Mutating a nanobody against a YolD-like protein

The target is a YolD-like protein from Bacilli, possibly a single domain of it.

Target sequence: MRIRDRGKLKFMPAHFMPEHRALLRELARDALRQPKPLLDEYEILEMENRICYAMEYTYQVKITKWDDGFSYEEKGHVHFLDPIRKEVRMVTGDGSAIAIKFADIIAVEVVE

Starting nanobody: EVQLVESGGGLVQPGGSLTLSCAASGFIFRFSSMAWYRQAPGKKRELVAGIDIGGGTHYDDSVKGRFTISRDNAKNSVYLQMNSLRAEDTAVYYCARESFLSAPRRAIVWGQGTLVTVSS

The two are predicted to dock like this:
Amino acid sequence: MRIRDRGKLKFMPAHFMPEHRALLRELARDALRQPKPLLDEYEILEMENRICYAMEYTYQVKITKWDDGFSYEEKGHVHFLDPIRKEVRMVTGDGSAIAIKFADIIAVEVVE
Amino acid sequence: EVQLVESGGGLVQPGGSLTLSCAASGFIFRFSSMAWYRQAPGKKRELVAGIDIGGGTHYDDSVKGRFTISRDNAKNSVYLQMNSLRAEDTAVYYCARESFLSAPRRAIVWGQGTLVTVSS
């Protein structure tokens, strides 16, 4: 579906313009983008300890990961720490297997 | 309280061997990265060998082929087997816990050290 020429019609009552809506959503999203949080060594150690504690006692974790200006939460069980790929591997509540890069982790909470 | 206690240092002749041990307590050892560092008089403390949580190892080029790091998670211990010792290996050797989330990787807990002297 093409956007109509703005010089010929004041509005488009029957036409859907998906490429305009996608662009406007991306512009709105970009305006909300934030700089990545800086973590000190103490915060990194605390996150590390929480991951290890949850793995030892089979608790769930909620990991907040950073992705290009936004944070996202993942909740589940960590089953592997991959030092070669530098990622945490976990299974979420719906059974999905995911990987989160060490460098993208900005917060960890243990869910007892 | 987090503690790392090294043992096994001593005086040895060039070409000899020693095994260093490090007993860890106060943290969940099997999920930690561990390393041995050494510091000769007047020099900076330098990495000798590391072992990650999956058992993968890495070595400084000066000790590769002569030293072997290993761990025993049931005993909360890390070891350094040092073979073909040279005078330049004389140093205080420190056990360390390393962060796996840090970039670059760094030691976050240190033991008090054990002296290794290689002398004829």

The site centres on the target's helical stretch from Glu41 to Glu56, where acidic and hydrophobic side chains intermingle. It also takes in strand residues Phe80 and Leu81, loop residue Pro83, and the region around Phe102. Numbering is sequential along each chain, with no antibody scheme applied. All structures and binding effects here are inferred by computation, not measured.

In the starting binder, CDR1 residues Ile28, Arg30 and Phe31 gather around target Glu56, while CDR2 residues Asp52 and Ile53 meet target Pro83 and Leu81. CDR3 sets Arg97, Ser99, Phe100 and Leu101 around target Glu48, and pairs Arg106 with target Glu41. Each variant is made from the best design so far, called the reference.

1. Versus the reference, the F100N and L101D variant is probably a far weaker binder. Binder Phe100 lies against target Glu48, Cys52, Leu81 and Phe102, and binder Leu101 against target Met47, Glu48 and Phe102. With both made polar, the nanobody cannot be placed reliably. Losing hydrophobic cover and bringing a carboxylate near Glu48 are both plausible causes.

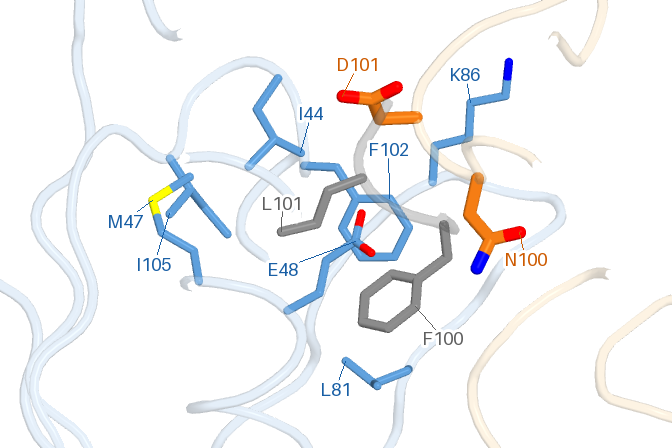
F100N and L101D near target Met47, Glu48, Leu81 and Phe102, with old side chains gray, new ones orange and target residues blue. Each close-up shows one of several predicted models, with close polar atoms joined by dashes; the description keeps to bonds found in a majority of the models.

2. With F31Y and R105G, the nanobody is predicted to bind about as strongly as the reference, so neither is kept. Like the phenylalanine, Tyr31 touches target Cys52 and Met55, but it trades Glu56 for Leu81. Binder position 105 has no lasting contact either way. Binder Leu101 and Ile108 pick up target Ile51 and Leu45, respectively, without evident net benefit.

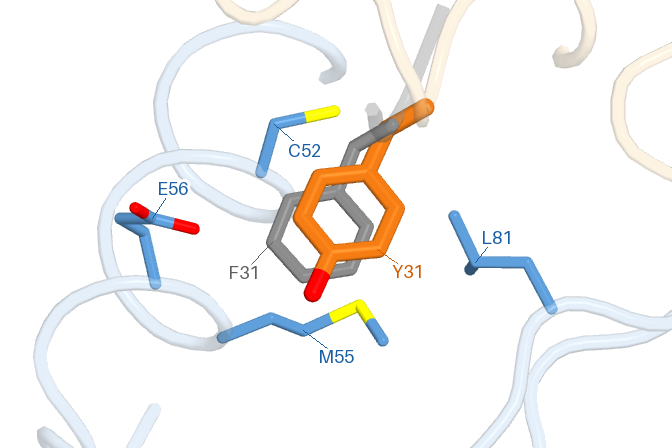
F31Y beside target Cys52, Met55, Glu56 and Leu81.

3. The affinity of the R97E and R106S variant is estimated to be far below that of the reference. Binder Arg97 forms a salt bridge with target Glu48 and a hydrogen bond to Asn49, while binder Arg106 pairs with target Glu41. The variant has no dependable binding mode. This acidic helix probably disfavors the shift toward negative charge, though the mutations' effects cannot be separated.

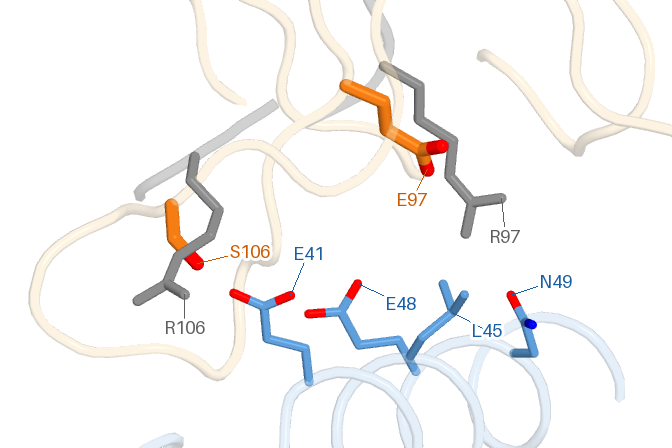
R97E and R106S with target Glu41, Leu45, Glu48 and Asn49.

4. Against the reference, the F31I variant is probably the weaker binder. The phenyl ring spans target Cys52, Met55 and Glu56, whereas isoleucine reaches only Cys52. A shorter, branched side chain seems unable to cover this end of the helix.

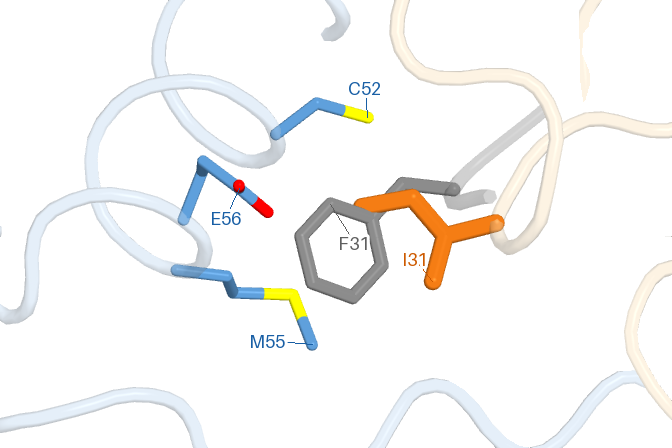
F31I beside target Cys52, Met55 and Glu56.

5. With L101W, the nanobody is predicted to bind more weakly than the reference. Tryptophan keeps leucine's packing against target Met47, Glu48 and Phe102 and extends to Ile44, Ile51 and Ile105. However, the backbone hydrogen bond to target Glu48 gives way to a bond with the Phe102 main chain. The bulky indole may pull the loop out of a better position.

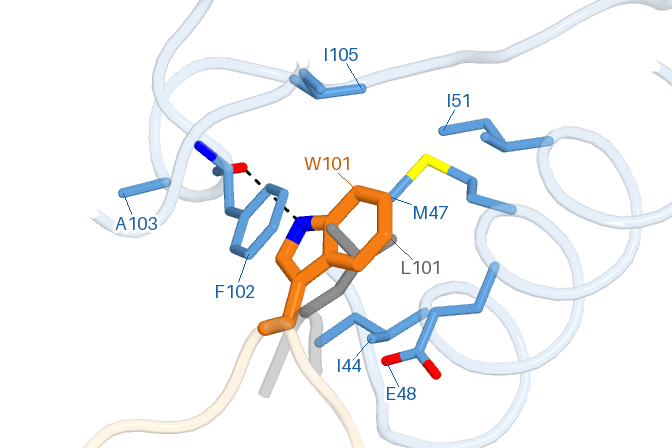
L101W among target Ile44, Met47, Glu48, Ile51, Phe102 and Ile105.

6. The I53N variant's affinity is estimated to be higher than that of the reference. Isoleucine simply rests on target Leu81, whereas asparagine hydrogen-bonds to its backbone. An amide suits an available main-chain group on a strand, which may explain the gain. Binder Phe100 also reaches target Ile51, and binder Ile108 meets target Leu45. This variant becomes the reference.

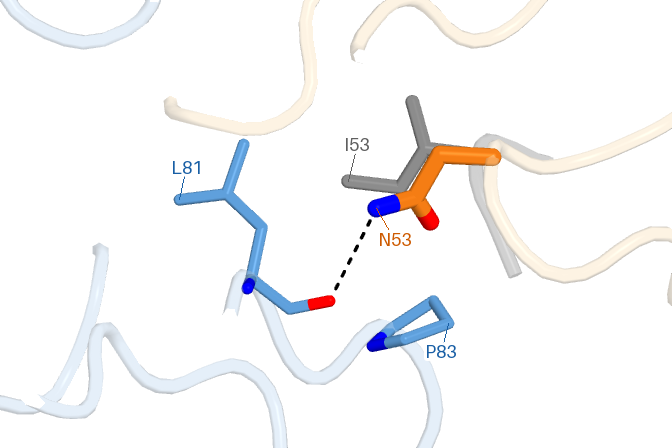
I53N next to target Leu81 and Pro83.

7. Versus the new reference, the S32N and I108L variant is probably the stronger binder. Ile108 touches only target Leu45, while leucine lies along Glu41, Ile44 and Leu45. Asn32 grazes target Glu48 and Cys52, where serine has no stable contact. Binder Asn53 gains target Pro83, and target Ile51 passes from binder Phe100 to Leu101. Better coverage of the helix is a reasonable explanation, but neither mutation is tested alone. Both carry forward.

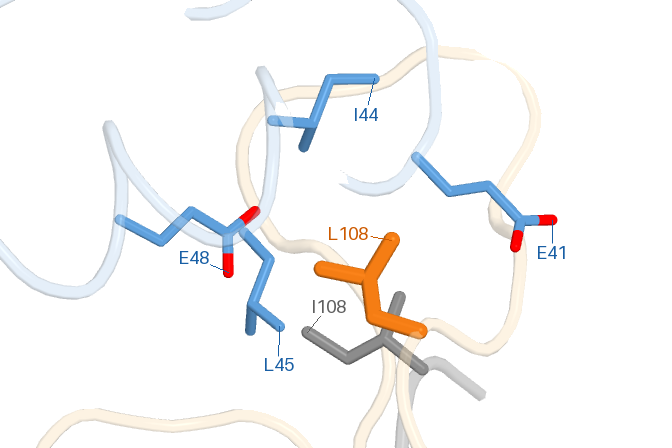
I108L with target Glu41, Ile44, Leu45 and Glu48.

8. With D52M and R97V, predicted binding is far weaker than for the reference. Met52 loses the aspartate's contact with target Pro83, and Val97 only brushes target Leu45, giving up the arginine's hydrogen bond to Asn49. CDR1 changes too: binder Ile28 leaves target Cys52 and Glu56, and binder Phe31 exchanges target Met55 for Tyr53. The pair appears to disturb how the nanobody sits.

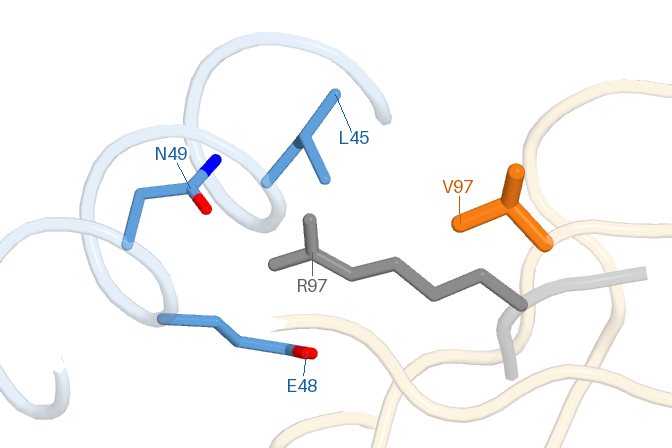
R97V near target Leu45, Glu48 and Asn49.

9. The affinity with F31Y alone is estimated to be close to that of the reference. Either ring covers target Cys52, Met55 and Glu56, so the aromatic surface seems to matter and the hydroxyl to add little. Phe31 stays.

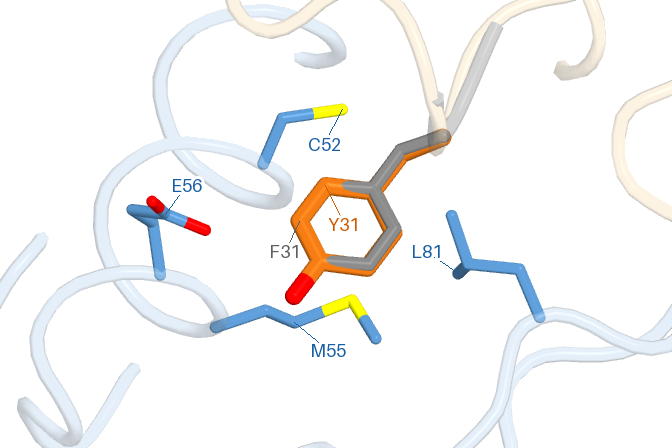
F31Y with target Cys52, Met55, Glu56 and Leu81.

10. Compared with the reference, the R30E variant is probably the weaker binder. Arginine forms a salt bridge with target Glu56, and glutamate puts a negative charge beside that same carboxylate. Attraction turning into repulsion is the likely cause.

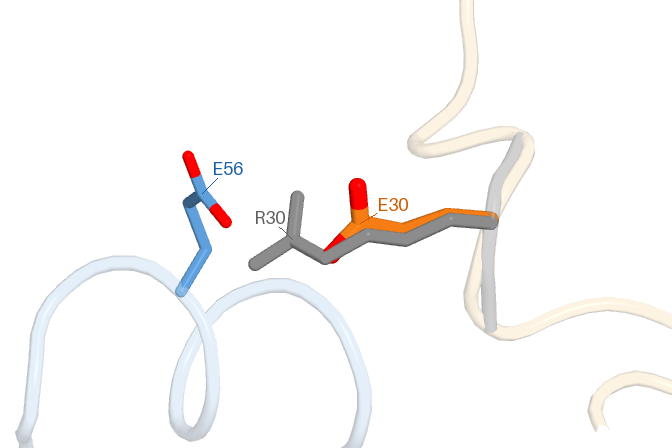
R30E beside target Glu56.

11. With L101Y, the nanobody is predicted to bind far more weakly than the reference. Tyrosine retains target Met47 and Phe102, reaches Leu39, Ile44, Ala103 and Ile105, and hydrogen-bonds to the main chain of Phe102 and Ile105. It gives up leucine's packing against target Glu48 and Ile51 and the backbone bond to Glu48, while binder Leu108 loses target Glu41. As with tryptophan, the new contacts apparently cannot make up for a looser hold on the helix.

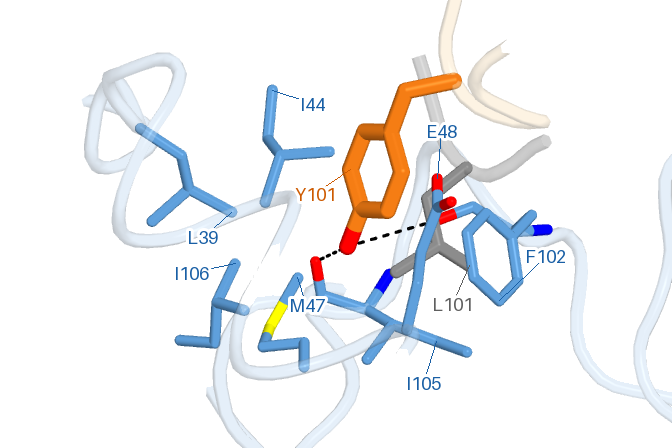
L101Y among target Leu39, Ile44, Met47, Glu48, Phe102 and Ile105.

12. The F31Y and S99G variant's affinity is estimated to be lower than that of the reference. Tyr31 preserves the ring's packing and adds a hydrogen bond to target Glu56. Ser99 skims target Ile44 and Glu48, and glycine skims only Glu48. Since F31Y alone is about neutral on this reference, S99G is the likely cause. Such light contacts explain little, but glycine may make CDR3 too flexible.

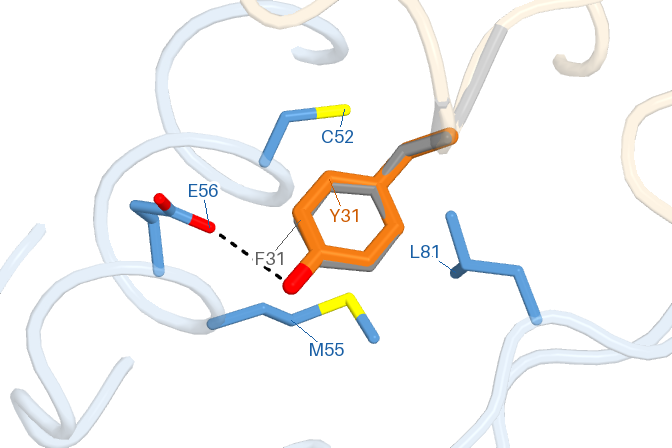
F31Y near target Cys52, Met55, Glu56 and Leu81.

13. Versus the reference, the R106G and L108I variant is probably the weaker binder. Glycine removes the arginine's packing against target Glu41 and its hydrogen bond to the Leu39 backbone. Ile108 touches target Glu41, Ile44 and Leu45, as leucine does. Binder Phe100 gains target Ile51, and binder Asn53 loses target Pro83. The cost could lie in the missing arginine, in isoleucine's different shape, or both.

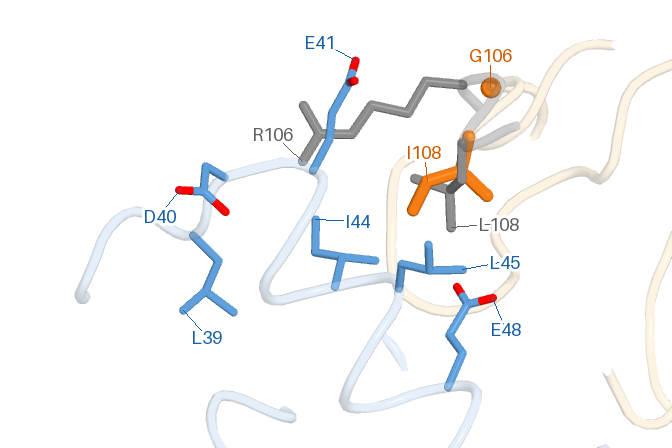
R106G and L108I with target Leu39, Glu41, Ile44 and Leu45.

14. With S33F and G54L, the nanobody is predicted to bind more strongly than the reference. Ser33 makes no persistent contact, and Gly54 only just reaches target Pro83. Now Phe33 rests on that proline and Leu54 covers target Phe80 and Pro83, although binder Asn53 loses its own proline contact. Burying this hydrophobic patch probably accounts for the gain, with each mutation's share unknown. Both enter the reference.

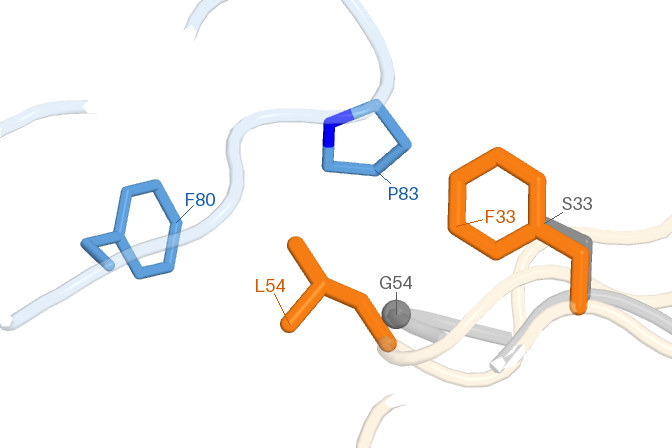
S33F and G54L beside target Phe80 and Pro83.

15. The affinity of the L54V and R106G variant is estimated to be close to that of the new reference. Valine maintains leucine's contacts with target Phe80 and Pro83. In this reference, Arg106 only brushes target Leu39, Asp40, Glu41 and Ile44, so there may be little to lose when glycine leaves them. Binder Ser99 also gains a hydrogen bond to target Glu48. Neither mutation is kept.

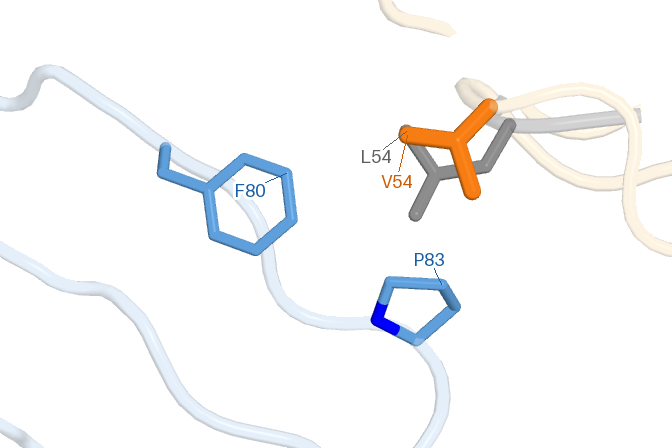
L54V beside target Phe80 and Pro83.

16. Versus the reference, the L54M variant is probably about as good a binder. Methionine lies against target Phe80 and Pro83 just as leucine does, suggesting that this patch accepts hydrophobic side chains of several shapes. Leu54 stays.

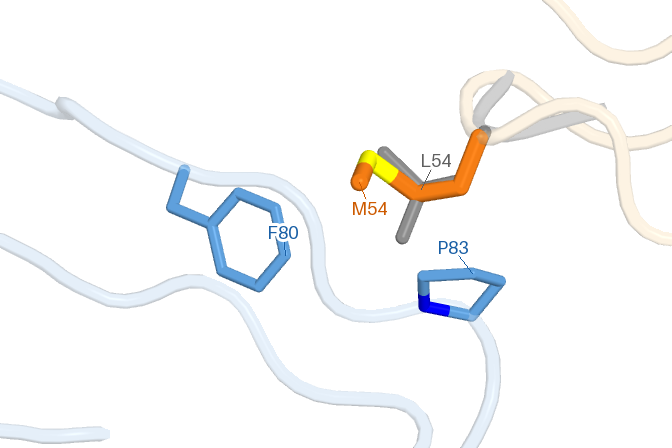
L54M beside target Phe80 and Pro83.

The best design is variant 14, which carries S32N, S33F, I53N, G54L and I108L. It is predicted to bind far more strongly than the starting nanobody, and its interface is modelled with confidence.

Final nanobody: EVQLVESGGGLVQPGGSLTLSCAASGFIFRFNFMAWYRQAPGKKRELVAGIDNLGGTHYDDSVKGRFTISRDNAKNSVYLQMNSLRAEDTAVYYCARESFLSAPRRALVWGQGTLVTVSS

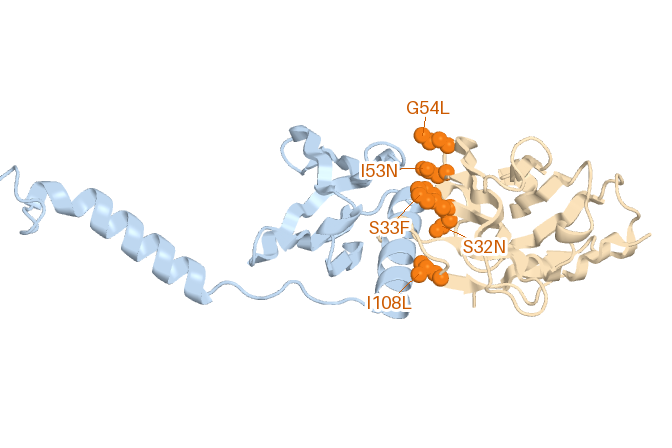
The final complex, with the target pale blue, the binder pale orange and side chains that differ from the start as orange spheres.

For this target, the predictions favor a hydrophobic CDR3 centre, with binder Phe100 and Leu101 packed against target Ile51 and Phe102 and making backbone hydrogen bonds to Glu48. Leucine is preferred to the larger aromatics tried at 101, and making both positions polar is strongly disfavored. Along the helix, the favored binder has phenylalanine or tyrosine at 31 rather than isoleucine, serine rather than glycine at 99, and Leu108 together with Asn32.

Around the target strand, the predictions favor binder Asn53 to bond with the Leu81 backbone, and Phe33 with a hydrophobic residue at 54 to cover target Pro83 and Phe80. Leucine, methionine and probably valine all serve at 54.

Facing the acidic helix, they favor keeping binder Arg30 and Arg97, along with Asp52 by target Pro83, though the evidence for the latter two comes only from paired mutations. Binder Arg106 appears dispensable in the final setting. Above all, the predictions argue against new negative charge near target Glu48 or Glu56, and against extra bulk that costs the backbone bond to Glu48.